Designing a minibinder for ribosomal protein uL24

The surface this binder covers on bacterial uL24, a protein of the large ribosomal subunit, is made of loops, strands and short helical stretches, with many lysines and arginines among polar and hydrophobic residues.

The target sequence is: MSQSSNKFKVKKGDKVVVLSGKDRGKTGVVEQVLREKSRVIVEGVNIVKRHTKARPPANPQQASRNQQTGGVIEKAAAIHVSNVAVVSPASGKPTRVGFRFEDGRKVRVARRDSVDLDETKKTK

We start from this helical minibinder of 94 residues: GLYDMSDDEAIRYRYRFNDLFYAGLELAGVPEEERDDIKDEFLAFLREKYGLYAEDDEDTADMAMAQFAKDHSRDEAIAIIREKGREYLAAQAQ

None of these binders has been made or tested; structures and binding effects alike are predicted. Each design is built on the best so far, the working design, and compared with it. Substitutions always refer to the binder.

What happens with D7A+D40E, in the first and second helices? The modelled interaction gets weaker. Binder D7 forms salt bridges with target R96 and R111, which alanine cannot make. Binder D40 pairs with target R39 and hydrogen-bonds to target H80, whereas glutamate only grazes the surface. Either loss could be responsible.

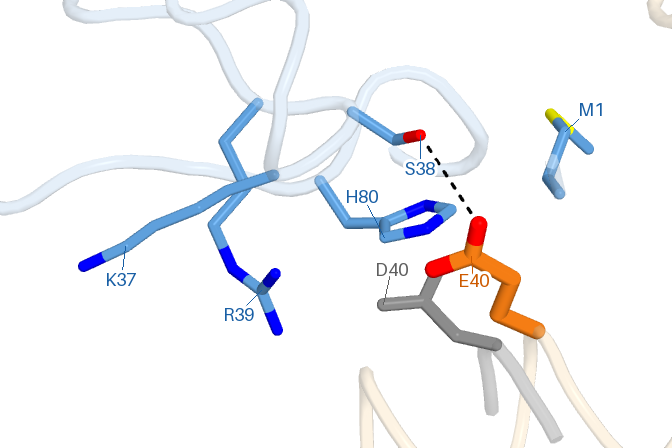
D40E near target S38, R39 and H80, with the old side chain gray, the new one orange and the target's residues blue. Throughout, dashed lines are the polar contacts of just the one model drawn; the text counts only contacts that most of the models share.

How about D7Q+D40Y? This design comes out behind in the prediction. Glutamine hydrogen-bonds to the backbone of target R96 but has no charge for salt bridges. Tyrosine merely brushes target S38 and H80, replacing none of the aspartate's polar contacts.

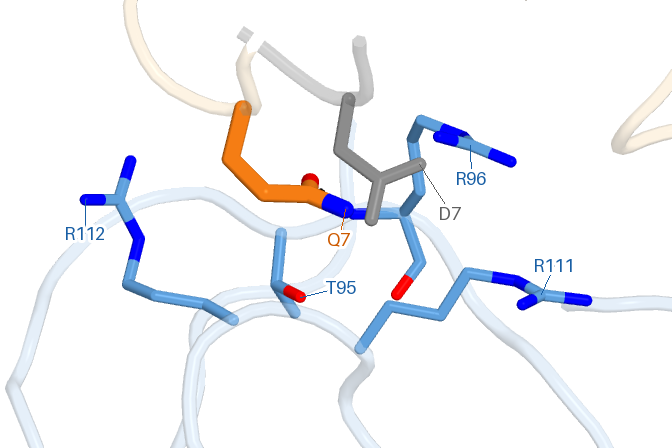
D7Q beside target R96, R111 and R112.

And D7Q+K39Q? It is a far poorer predicted binder. Beforehand, binder K39 lies against target H80 and hydrogen-bonds to target S82 and N83. The altered binder cannot be placed reliably, so we cannot say what either glutamine touches.

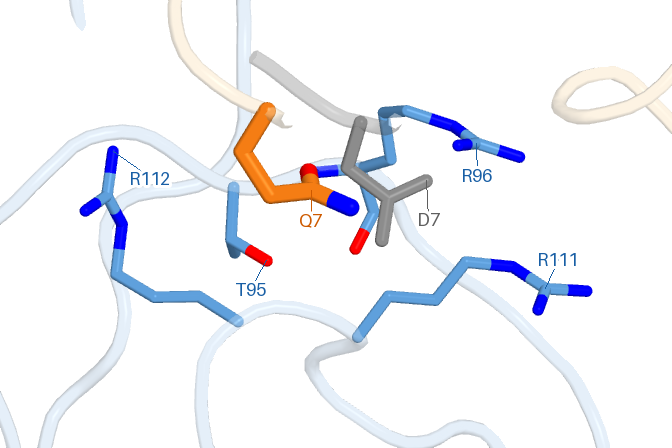
D7Q with target T95, R96, R111 and R112.

What does R14M do in the first helix? The modelled interaction gets much stronger. The arginine rests on target L19 and hydrogen-bonds to the backbone of target V84, but its positive charge sits close to target R96. Methionine keeps the leucine contact, and binder I11 now settles against target P94 and T95. Relief from charge repulsion plausibly outweighs the lost hydrogen bond. This becomes the working design.

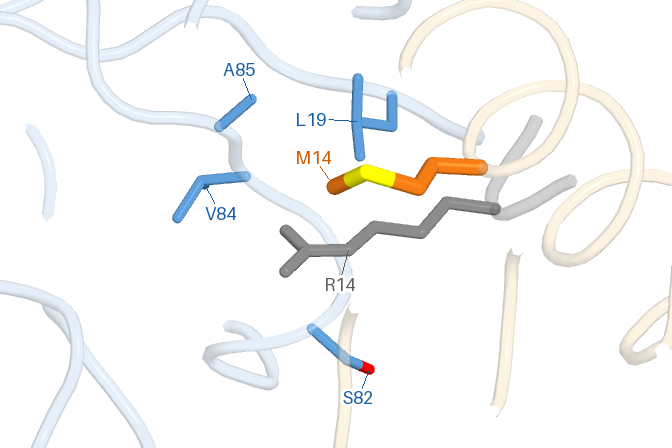
R14M among target L19, S82, V84 and A85.

Where does E55L+D62F take us? It is disfavored by the calculation. Binder E55, in a loop, hardly reaches target K7, and leucine finds no lasting partner. In the third helix, binder D62 has a salt bridge with target K9, while phenylalanine only skims target V81, S82 and V84. The lost charge pair is a possible cost, though the substitutions are not separated.

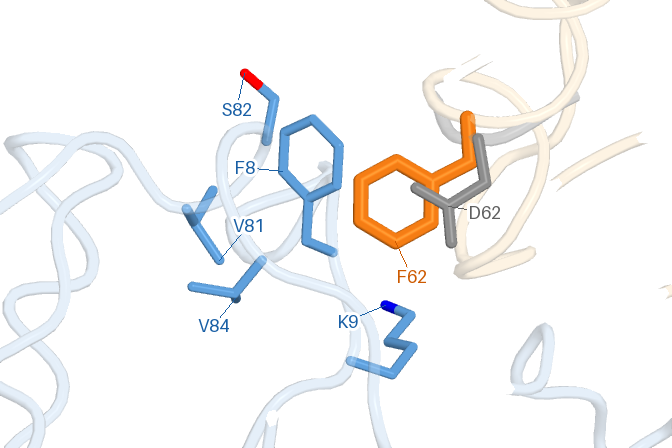
D62F near target K9, V81, S82 and V84.

What would you expect from D7E+D59S? It comes out ahead in the prediction. The longer glutamate keeps the salt bridge to target R96, hydrogen-bonds to its backbone and regains a salt bridge to target R111 that disappeared with R14M. Serine gives up the aspartate's contact with target K9 and its backbone hydrogen bond to target V97. The glutamate's reach may help, but the gain belongs to the pair, and both are carried forward.

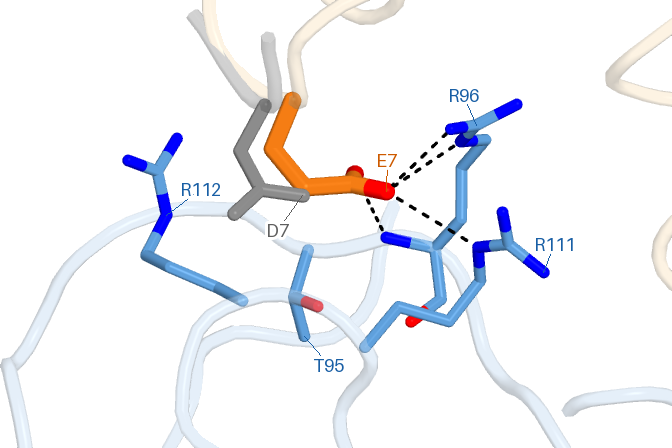
D7E alongside target R96, R111 and R112.

How does A10Q+Y15F fare in the first helix? It is a poorer predicted binder. Glutamine stays against target R96, as alanine did, and adds a hydrogen bond. Phenylalanine touches target L19 and R24, as tyrosine did. These contacts do not explain the decline.

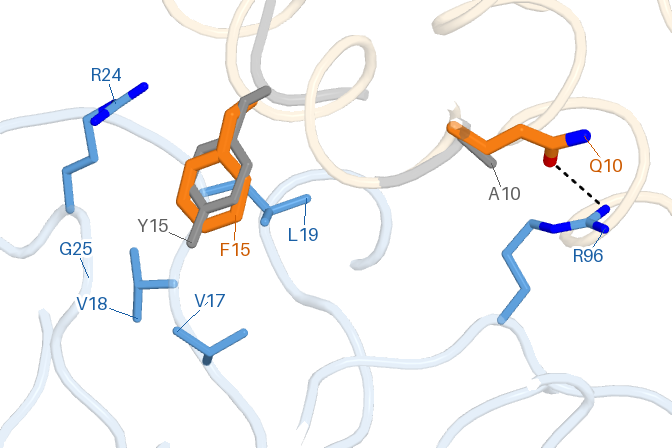
Y15F and A10Q with target L19, R24 and R96.

What about Y15I+K39R? The modelled interaction weakens. Isoleucine keeps the tyrosine's contact with target L19 but no longer reaches target R24. The binder's new arginine still meets target H80 and S82, yet lacks the lysine's hydrogen bond to target N83. Keeping a charge does not guarantee keeping its bonding geometry.

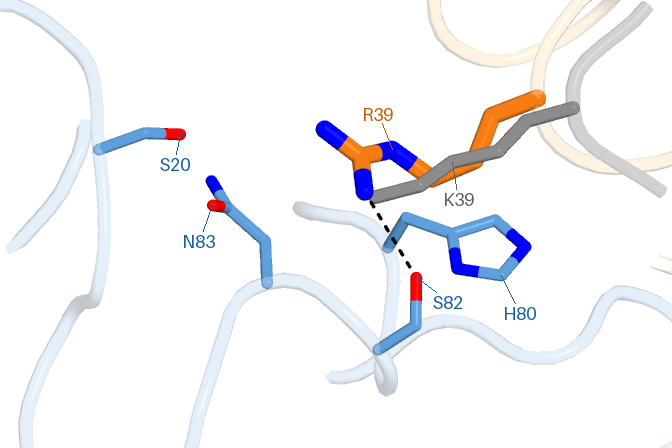
K39R facing target H80, S82 and N83.

What follows from D40F+L43A in the second helix? The calculation strongly disfavors it. Phenylalanine leans on target H80 but cannot make the aspartate's hydrogen bond, and alanine loses the leucine's faint contact with target H80 and S82. Binder N18 also loses its hydrogen bond to the backbone of target S82, so the disturbance appears to spread.

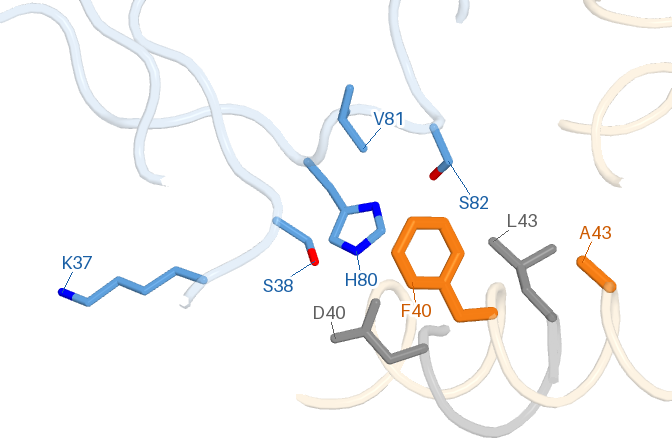
D40F and L43A near target S38, H80 and S82.

And L2P+M5H, near the binder's amino terminus? This is a better predicted binder. Binder L2 has no stable target contact, binder M5 only grazes target R96, and neither replacement touches the target consistently. Farther along, binder E55 gains a backbone hydrogen bond to target K106, and binder D56 bonds to the backbone of target F8. The benefit is presumably indirect. Both substitutions join the working design.

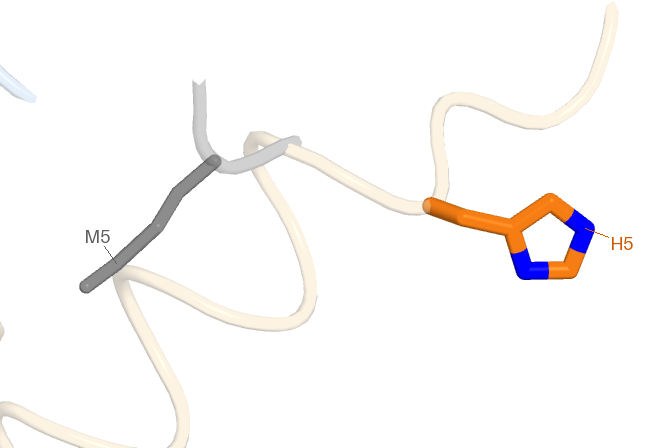
M5H, with the old binder laid onto the new pose and no target residue close enough to draw.

What do you make of D40Y+E58V? It comes out far behind in the prediction. Tyrosine lies against target S38 and H80 without the aspartate's hydrogen bond. In the third helix, binder E58 touches target K7, K9 and V81 and hydrogen-bonds to the K9 backbone; the short, nonpolar valine keeps only packing against K9. Both positions lose polar contacts, and either could matter.

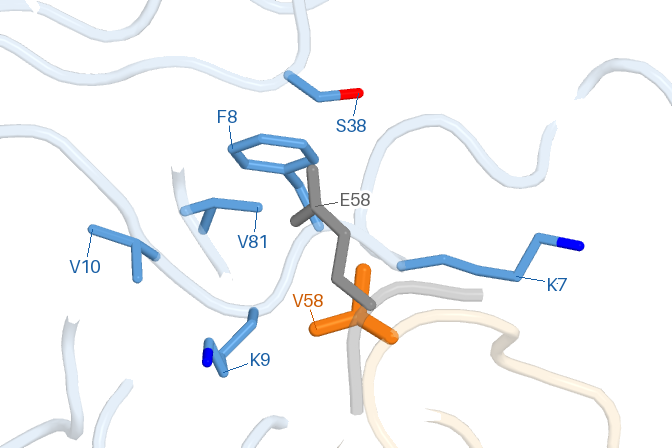
E58V beside target K7, K9 and V81.

How does E7D+F21W turn out? The modelled interaction gets much weaker. Aspartate retains the salt bridge to target R96 but loses the glutamate's packing there and the hydrogen bond to its backbone. That fits the idea that reach matters. However, although neither ring at binder position 21 holds a target contact, the larger tryptophan could disturb the binder itself.

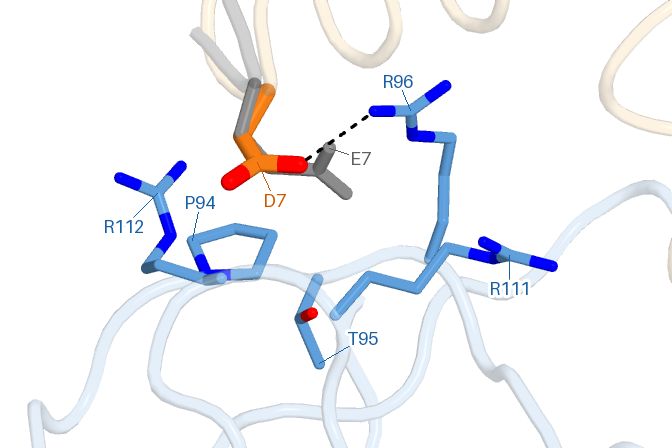
E7D next to target R96, R111 and R112.

What is the effect of Y22I in the first helix? It is disfavored by the calculation. Tyrosine rests against target S20 and N83 and hydrogen-bonds to the latter, whereas isoleucine touches only S20. Because the substitution stands alone, we can assign the loss to it; the long ring and its hydroxyl probably suit this polar patch.

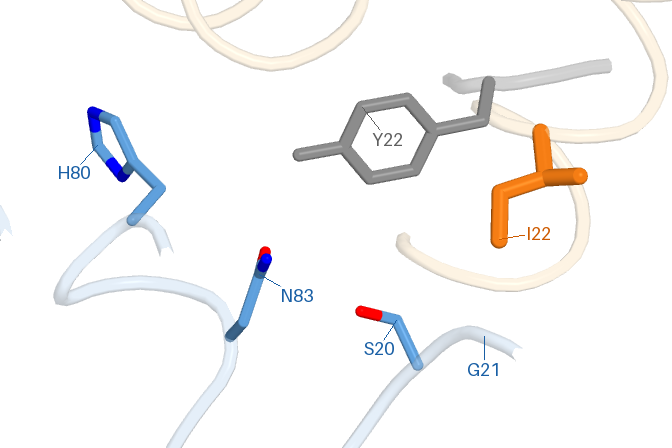
Y22I near target S20, G21 and N83.

Where does Y15L+D36Q land? It is a much poorer predicted binder. Leucine preserves the tyrosine's contacts with target L19 and R24. Where binder D36 simply touches target H80, glutamine adds packing against target I79 and hydrogen bonds to target R39 and the H80 backbone. These local contacts do not account for the result, though the binder's loop does lose its bonds to target F8 and K106.

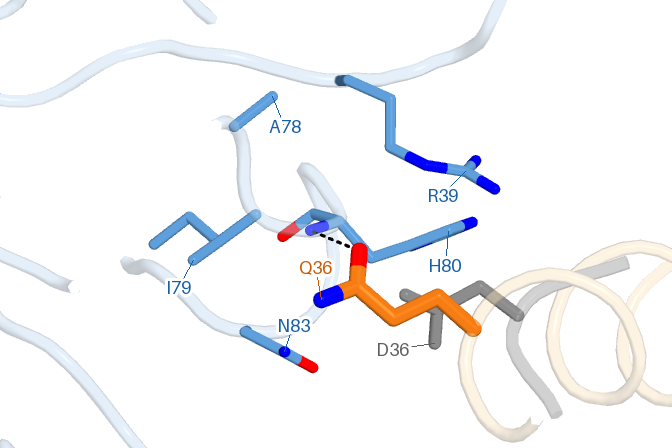
D36Q among target R39, I79 and H80.

What comes of E58K+D62T in the third helix? The design falls far behind in the prediction. Binder E58 hydrogen-bonds to the backbone of target K9, and binder D62 forms a salt bridge with its side chain. The new lysine scarcely meets target K9, and threonine only brushes target R96. Removing acids and adding positive charge probably suits this basic patch poorly.

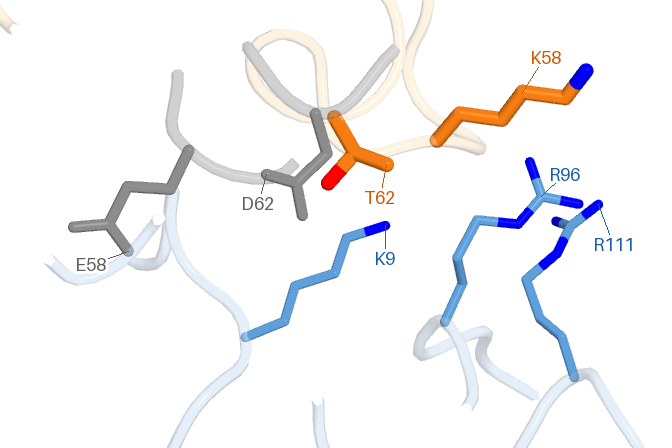
E58K and D62T with target K9, R96 and R111, the old binder laid onto the new pose.

And Y15F+Y22L? The modelled interaction gets weaker. Phenylalanine again keeps contact with target L19 and R24. Leucine loses the tyrosine's hold on target S20 and N83 and just grazes target G21. This agrees with Y22I, although Y15F may also contribute.

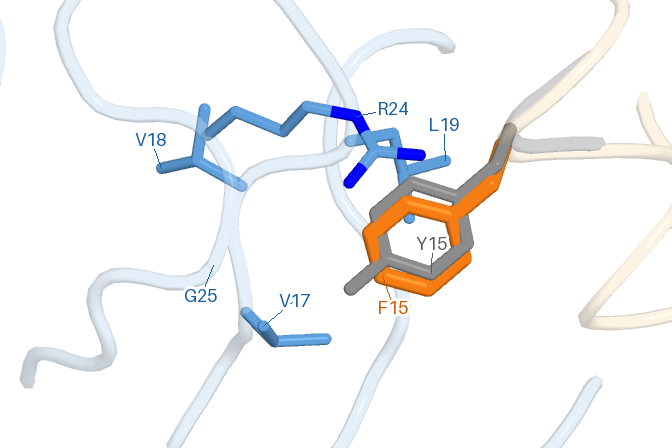
Y15F beside target L19, R24 and G25.

The best design overall carries L2P+M5H+D7E+R14M+D59S. It is a far better predicted binder than the start, with a confidently modelled interface.

Its sequence is: GPYDHSEDEAIRYMYRFNDLFYAGLELAGVPEEERDDIKDEFLAFLREKYGLYAEDDESTADMAMAQFAKDHSRDEAIAIIREKGREYLAAQAQ

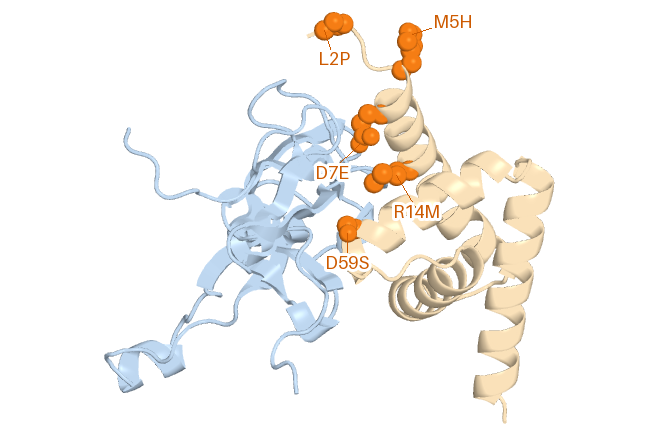
The whole final complex, target pale blue and binder pale orange, with side chains that differ from the start as orange spheres.

So what does this target want from a binder? The predictions favor acids facing its basic residues: binder E7 at target R96, binder E58 and D62 at target K9, and the unvaried binder D8 and D19 at target R112 and R24. At binder position 14, beside target L19 and R96, they strongly favor uncharged methionine over arginine. Around target H80, S82 and N83, they favor the hydrogen-bonding side chains of binder Y22, K39 and D40. Tyrosine also stays at binder position 15, against target L19 and R24.

The calculations argue against positive charge beside target R96 or K9, and against trading hydrogen bonds or salt bridges for hydrophobic bulk. That advice is firmest at binder positions 14 and 22, which were changed alone; elsewhere it rests on paired substitutions.